Mutating a minibinder against an XRE family transcriptional regulator

The target is an XRE family transcriptional regulator from Streptomycetaceae, or possibly one domain of it.

Target sequence: MTKLPQNSILKRLSETGYSDARIADMYGATPQAVNARLVAMGLRRYRQKVTGILERAWPTSETGRGDFVNLNRYRDLCCFLRWRLGDPDMTANQVRGAKRFERTVRERNSVLDFQPEADEPWLFVPRIESDGRMVIRWPQGRELPEGELRAALDLPEEPQE

Starting binder: MDDLERAVLERLDQREAGYEEDDEEYAEAVAAMRRAVERLIALAREHPELASIFVEGLQELLEELDDPAPYELDEILESIRYYVDKAERALR

The two are predicted to dock like this:
């Protein structure tokens, strides 16, 4: 039984600014069903890649990351990663978020750390040698991604010269 | 469900046409969120144990309120609620 509208309507709702939860409420569906449809249309490919990176770093079942994904610093990190992966569908505000995140990491020589028991769970901490060029404090003992996903975790080279 | 889908598309077209009530309601929501964040910044500054932790995050949130997309308001509101909740608990 399909409660959600046709793909063209669903795409338009999403592009106009309705959240998955709002769309779900409109049609008596779940946010998960809305996301699944948007994924099937290829509209969430980069967000899925970003979620995959961050789930590897901070698995929701082990760390509670899912309770903190709407906080502004986490959203800026997601925007940075989407930007690094070349997501063509970022809003101006999302690009500003990516740039704000990069500026803080670069200018303060810092990385974003996840401290779920702290008052500020997404905290920029001073970079240490083991961070290398990464923008987050990768948890010890967790396997890093490879390829383009690994590259997205690094600060880009500055336009030098 | 053609009739419902058509009604939804029609309302989306009206929003894109920039109906004055929708624009004014959006602007008022953004202004209200900005005022809430500014009050939180002022509150955090009055409590030294919160100032360096919360003020930076709240200032970043103010930047996000500079011309956000409409669907970003829900996400921003969730961040505001988080800081309100934490400030209340820290001040007890």
């Amino acid at each position: 039984m399909t409660k959600l509208p046709q793909n063209s309507i669903l795409k338009r709702l999403s592009e106009t600014g309705y959240s998955d939860a709002r769309i779900a409420d409109m049609y008596g569906a779940t946010p998960q069903a809305v996301n699944a449809r948007l994924v099937a249309m290829g509209l969430r490919r980069y967000r899925q890649k970003v979620t995959g990176i961050l789930e590897r770093a901070w698995p929701t079942s082990e760390t509670g990351r899912g309770d903190f994904v709407n906080l502004n610093r986490y959203r800026d990190l997601c925007c940075f990663l989407r930007w690094r992966l070349g997501d063509p569908d970022m809003t101006a505000n999302q690009v500003r978020g990516a740039k704000r995140f990069e500026r803080t990491v670069r200018e303060r020589n810092s990385v974003l750390d996840f401290q779920p028991e702290a008052d500020e769970p997404w905290l920029f901490v001073p970079r240490i040698e083991s961070d290398g060029r990464m923008v987050i404090r990768w948890p010890q003992g967790r396997e890093l991604p490879e390829g383009e996903l690994r590259a997205a975790l690094d600060l880009p080279e500055e336009p030098q010269e | 469900m053609d009739d419902l889908e058509r009604a939804v598309l029609e309302r989306l077209d009206q929003r894109e046409a920039g109906y004055e009530e929708d624009d004014e309601e959006y602007a008022e929501a953004v202004a209200a969120m900005r005022r809430a964040v500014e009050r939180l910044i002022a509150l955090a500054r009055e409590h030294p144990e919160l100032a360096s932790i919360f003020v930076e995050g709240l200032q970043e949130l103010l930047e996000e309120l500079d011309d956000p997309a409409p669907y970003e308001l829900d996400e921003i509101l969730e961040s505001i609620r988080y800081y309100v909740d934490k400030a209340e608990r820290a001040l007890r």

All structures and binding outcomes here come from a predictive model, not from measurement.

What do L61Q and E63N do to the starting binder, whose Leu61 rests on target Asn72 while its Glu63 forms salt bridges with target Arg100 and Arg103?

Prediction: Computed binding falls sharply, so the starting design remains the incumbent, the best so far. The variant has no reliable pose, and either mutation could be responsible.

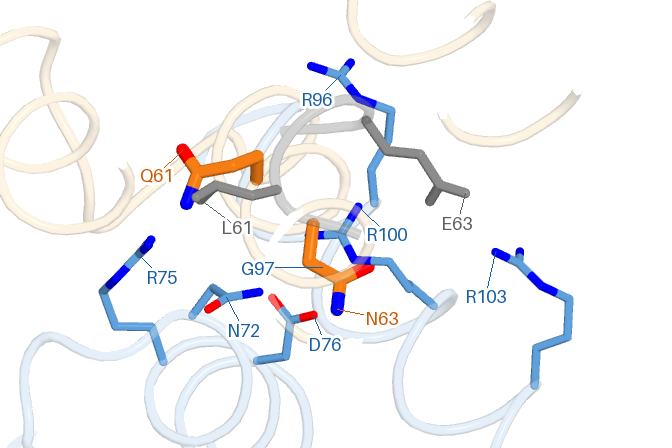
L61Q and E63N overlaid on the earlier pose near target Asn72, Arg100 and Arg103, with old side chains gray, new ones orange and target residues blue. In every panel, a dashed line is a polar contact in that particular model; only those that persist from model to model count as bonds in the text.

How do E75T and K86Q fare, given that binder Glu75 lies against target Arg75 and binder Lys86 pairs with target Asp119?

Prediction: The variant underperforms in silico. Thr75 keeps its partner and Gln86 hydrogen-bonds to the Asp119 backbone, but the salt bridge is gone and binder Glu64 nears the like-charged target Asp76. Poorer charge matching may be the cost.

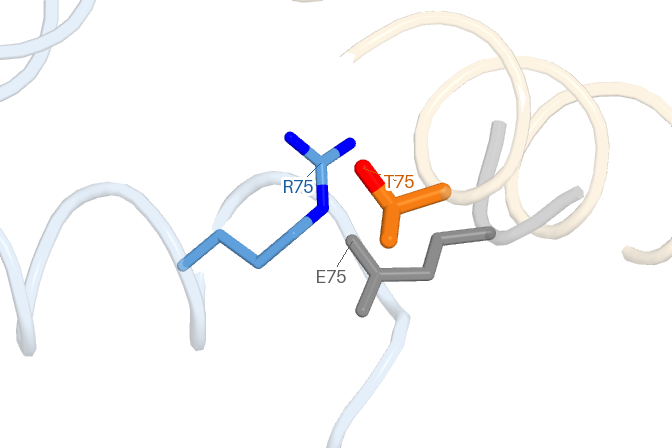
E75T beside target Arg75, with the old binder overlaid on the new pose.

What if E72S shortens binder Glu72, which hydrogen-bonds to target Thr91 and Asn93?

Prediction: The mutation is predicted to be very damaging, leaving no dependable pose. Serine is probably too short to reach this target loop.

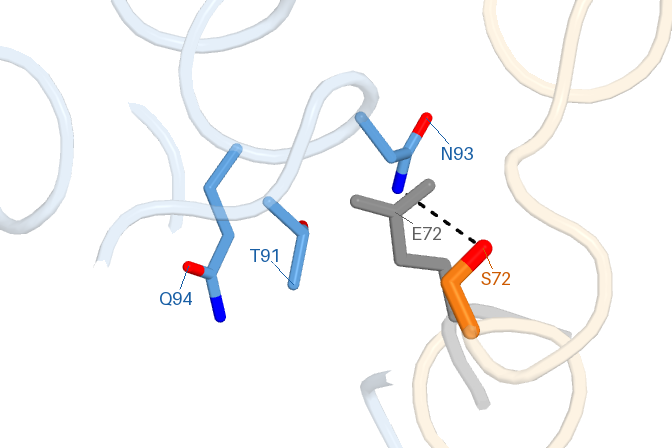
E72S with target Thr91, Asn93 and Gln94.

Binder Glu16 pairs with target Arg12, and binder Asp74 grazes target Ser19 and Arg22. What follows from E16R and D74S?

Prediction: Predicted binding is reduced. Neither new residue holds a lasting contact, and binder Tyr82 loses its hydrogen bond to the target's Asp119 backbone. The broken salt bridge is a plausible cause, though it is not tested alone.

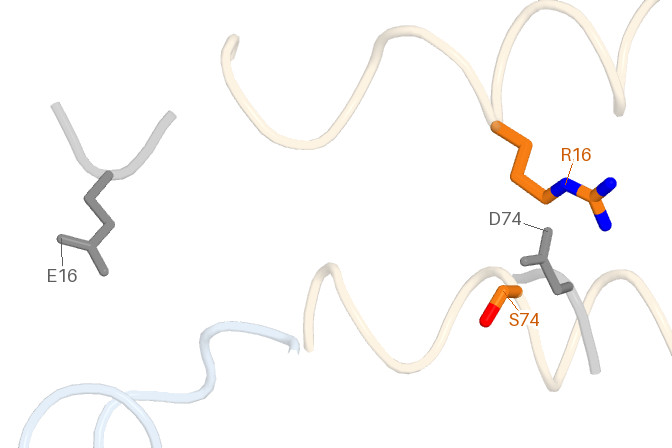
E16R and D74S, with the old binder overlaid on the new pose and no target residue near enough to draw.

What does D67F do in the binder loop, where Asp67 has a backbone hydrogen bond with target Arg96?

Prediction: Computed binding drops steeply, and the binder cannot be placed with confidence. A backbone contact alone does not explain this; aspartate may help shape the loop.

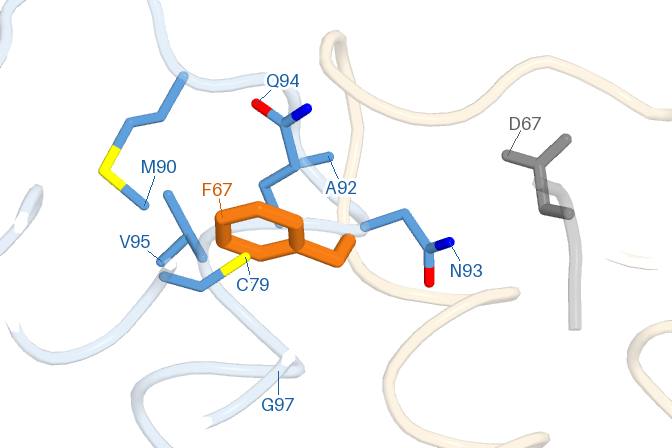
D67F overlaid on the earlier pose near target Met90, Asn93 and Gln94.

What about E72D and E75Q, at the binder glutamates that meet target Thr91 and Asn93, and target Arg75, respectively?

Prediction: The pair underperforms the incumbent in silico. Binder Gln75 still leans on Arg75, while binder Asp72 bonds to Asn93 but no longer to Thr91. This again suggests that reach matters at position 72.

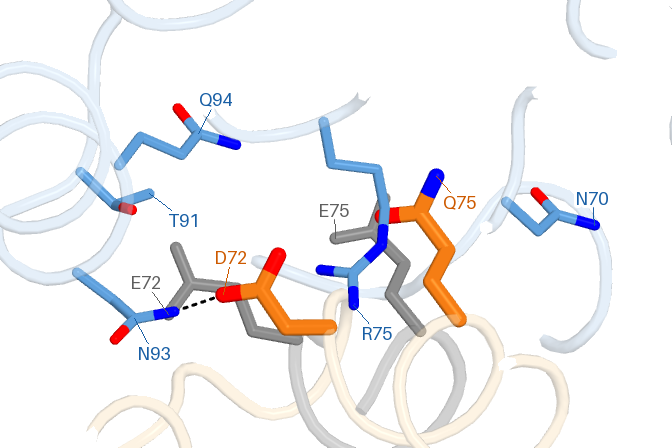
E72D and E75Q with target Arg75, Thr91 and Asn93.

Binder Glu78 touches target Asn70, while binder Tyr82 nestles against target Phe68, Leu71 and Pro121 and bonds to the Asp119 backbone. How do E78H and Y82A turn out?

Prediction: Predicted binding is greatly reduced, with no trustworthy pose. Removing an aromatic ring from a hydrophobic patch seems the likelier cause, although the histidine may contribute.

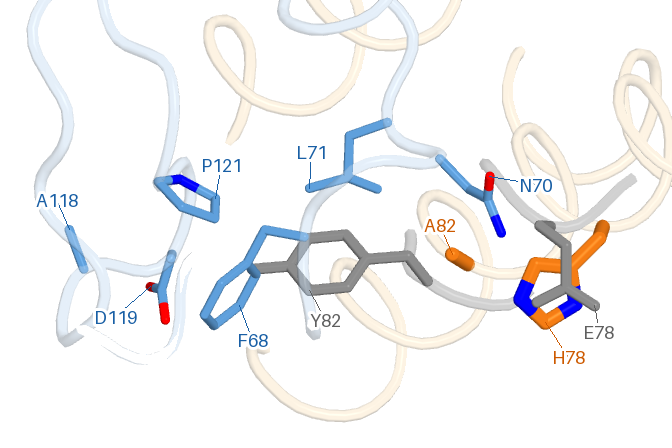
E78H and Y82A overlaid on the earlier pose near target Phe68, Asn70, Leu71 and Pro121.

What happens when G57N adds a side chain to binder Gly57, whose backbone hydrogen-bonds to target Asn72?

Prediction: Computed binding goes up, and this variant becomes the incumbent. Asn57 keeps the backbone bond and lies against target Arg73 and Glu120, hydrogen-bonding to both. An amide can accept from arginine and donate to glutamate, which apparently outweighs losses elsewhere, including binder Glu63's bridge to target Arg103.

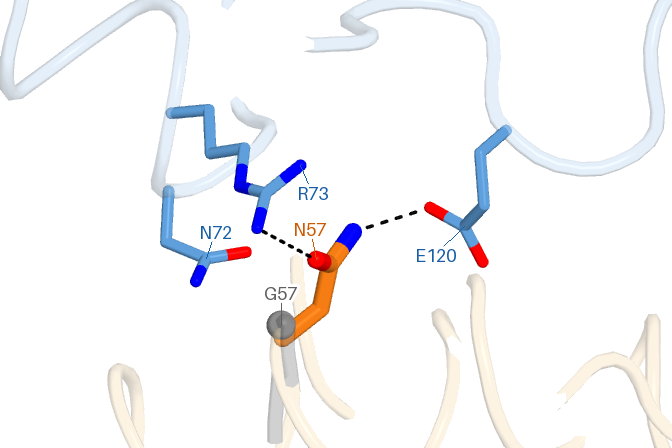
G57N with target Asn72, Arg73 and Glu120.

Binder Phe54 now only brushes target Asp119, and binder Glu72 still bonds to target Thr91 and Asn93. What comes of F54W with E72Q?

Prediction: The pair is predicted to be advantageous, and both mutations are kept. Trp54 finds no stable partner, Gln72 holds on to Asn93, and binder Asp66 and Glu75 gain backbone bonds to target Asn93 and Arg75, respectively. Neither mutation can take sole credit, but position 72 seems to need length more than charge.

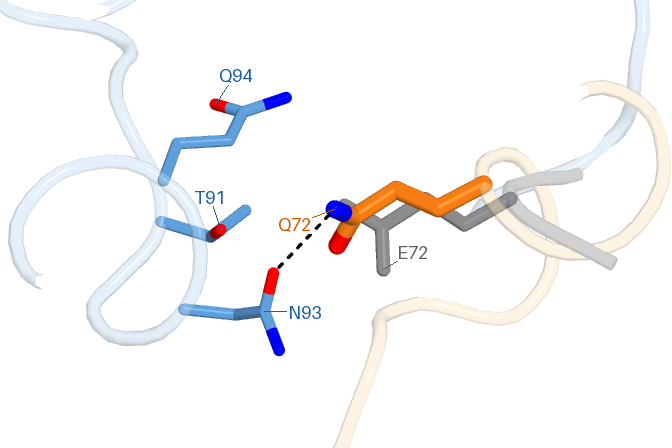
E72Q with target Thr91, Asn93 and Gln94.

What if E63K reverses the charge of binder Glu63, the salt-bridge partner of target Arg100?

Prediction: The variant falls far below the incumbent in silico and has no convincing pose. Lysine probably turns attraction to this arginine-rich helix into repulsion.

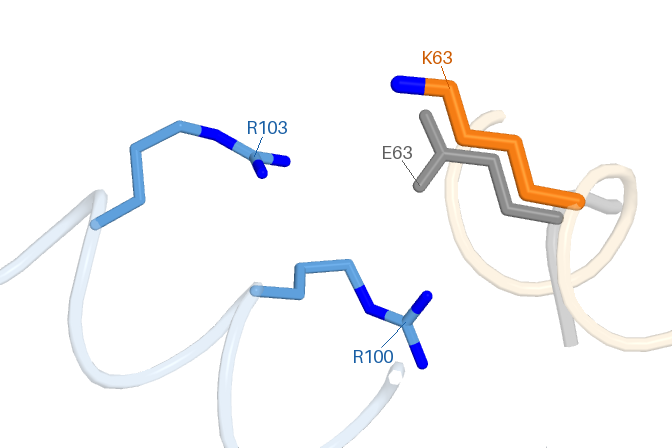
E63K overlaid on the earlier pose near target Arg100 and Arg103.

Binder Glu64 pairs with target Arg75, sits near target Asp76 and has a backbone bond with target Asn93. How does E64D fare?

Prediction: Computed binding goes down sharply. The binder shifts, its Asp64 pairs with target Arg100 instead, and its Asp66 loses backbone bonds to target Asn93 and Arg96. The charge is unchanged, so glutamate's extra length appears to matter.

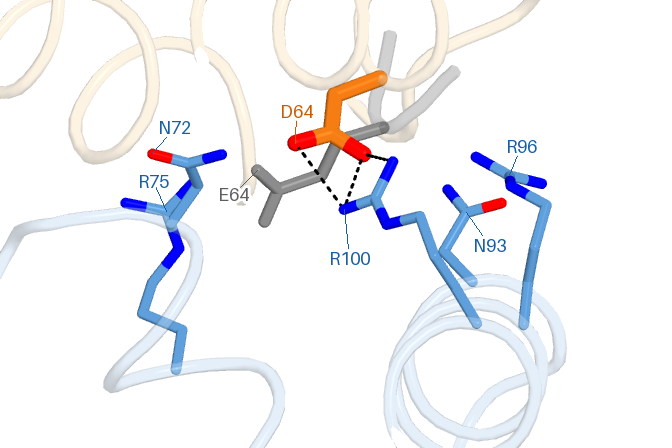
E64D with target Arg75, Asn93, Arg96 and Arg100.

What do D66P and Y83N do, when binder Asp66 has backbone bonds to target Asn93 and Arg96, and binder Tyr83 skims target Asn72 and Glu120?

Prediction: Together they are predicted to be severely damaging, and no clear pose emerges. Proline lacks an amide hydrogen and restricts the backbone, so it may disrupt the loop, though losing the tyrosine could also count.

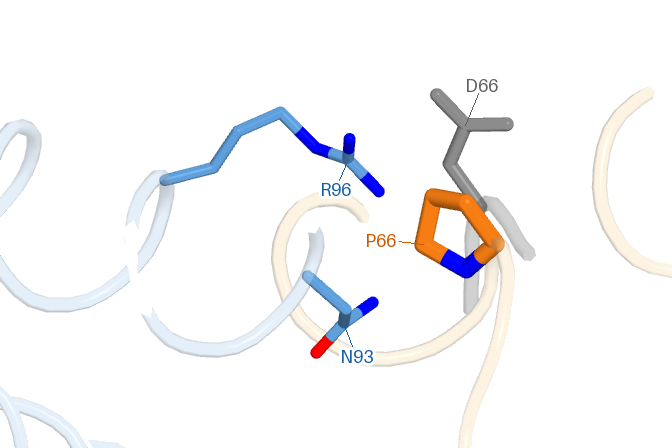
D66P overlaid on the earlier pose near target Asn93 and Arg96.

Binder Gln72 bonds to target Asn93, and binder Glu75 lies along target Arg75 with a backbone bond. What results from Q72N and E75R?

Prediction: Predicted binding is reduced. In a shifted pose, the binder's Asn72 only grazes target Ser19, and its new arginine bonds to the target's Asn70 backbone but sits beside target Arg75. Shorter reach and repulsion may both contribute.

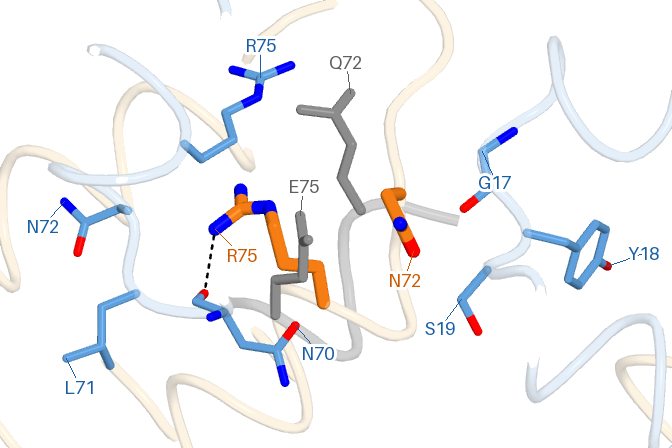
Q72N and E75R with target Ser19, Asn70 and Arg75.

How about W54Y and E78S, where binder Trp54 has no consistent partner and binder Glu78 rests on target Asn70?

Prediction: The variant outperforms the incumbent in silico and replaces it. The pose moves, bringing binder Tyr54 against target Glu120 and binder Ser52 against target Asp119, while Ser78 scarcely meets Asn70. Tyrosine may fit this acidic loop better, but the two mutations are not separated.

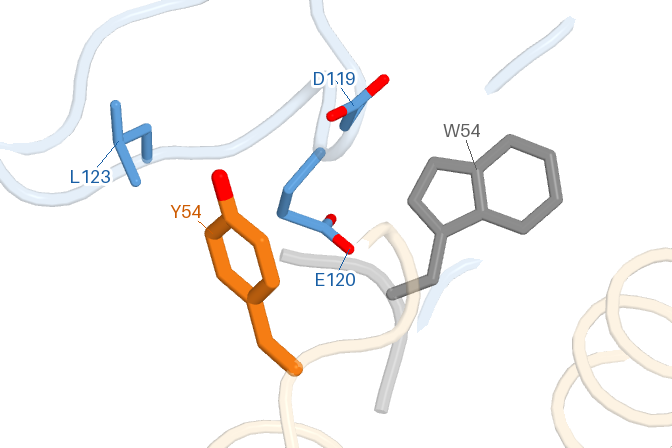
W54Y with target Asp119, Glu120 and Leu123.

Binder Glu60 pairs with target Arg73 and touches target Arg100, while binder Glu64 pairs with target Arg75. What is the effect of E60F and E64Q?

Prediction: Computed binding plunges, and the binder's placement becomes uncertain. Neither replacement can form a salt bridge, which probably leaves these arginines poorly matched.

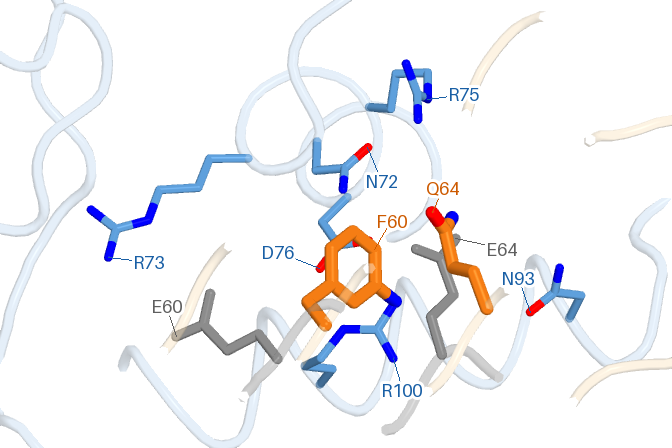
E60F and E64Q with target Arg73, Arg75 and Arg100.

What do S52A and N57L bring, given that binder Ser52 touches target Asp119 and binder Asn57 bonds to target Asn72, Arg73 and Glu120?

Prediction: The variant underperforms by a wide margin in silico. The pose shifts, Ala52 has no regular contact, and Leu57 merely rests on Asn72. Leucine's side chain cannot replace the amide's hydrogen bonds, a likely part of the loss.

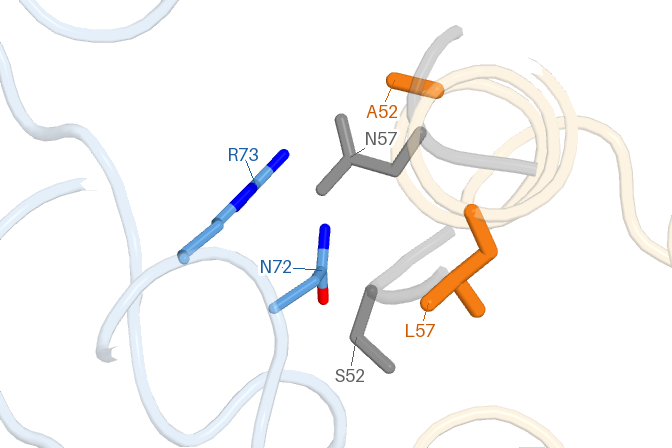
S52A and N57L with target Asn72 and Arg73, the old binder overlaid on the new pose.

What if N57G removes the binder amide that meets target Arg73 and Glu120, while E64K reverses the charge facing target Arg75?

Prediction: The combination is predicted to be highly damaging, with no credible pose. The starting design docks with Gly57, so repulsion between lysine and Arg75 probably adds to the cost of losing the amide.

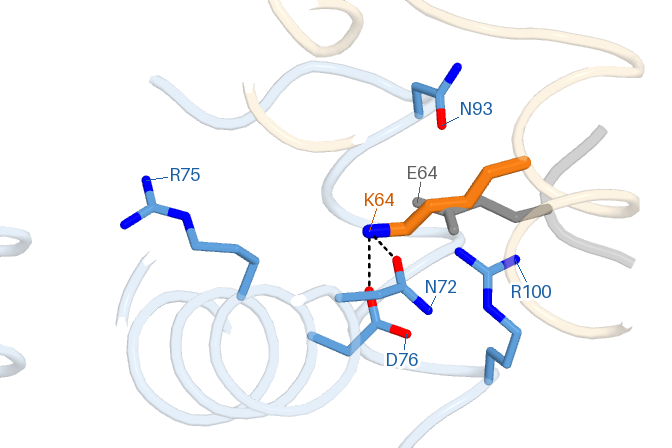
E64K with target Arg75, Asp76 and Asn93.

The best design overall carries F54Y, G57N, E72Q and E78S. Its modelled interface is confident, and its predicted binding is much better than that of the start.

Final binder: MDDLERAVLERLDQREAGYEEDDEEYAEAVAAMRRAVERLIALAREHPELASIYVENLQELLEELDDPAPYQLDEILSSIRYYVDKAERALR

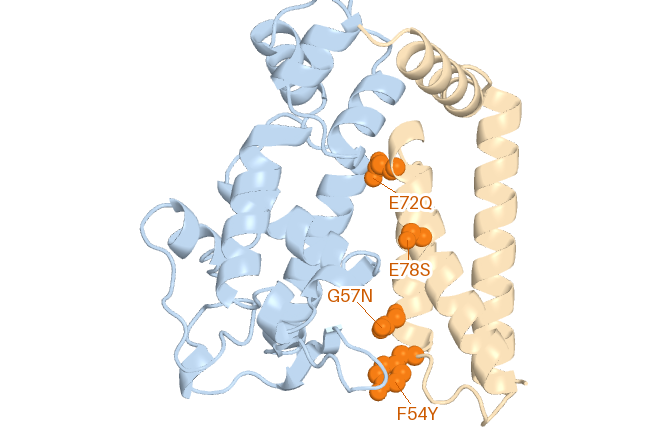
The final complex, with the target pale blue, the binder pale orange and side chains that differ from the start as orange spheres.

The predictions favor an acidic binder helix, with Glu60, Glu63 and Glu64 facing target Arg73, Arg100 and Arg75, respectively. Single mutations suggest that charge matters at binder position 63 and length at 64. They also favor asparagine at 57, linking target Arg73 and Glu120, the only gain traced to one mutation. Binder position 72 does best with a long polar side chain, glutamine or glutamate, reaching target Thr91 and Asn93.

On the weaker evidence of paired mutations, the predictions favor binder Tyr54 with Ser78, and keeping Glu16, Glu75 and Tyr82, whose ring rests on target Leu71. They disfavor positive charges opposite the target's arginines, shorter side chains at binder positions 64 and 72, leucine at 57, and phenylalanine at 67 or, less certainly, proline at 66 in the binder's loop.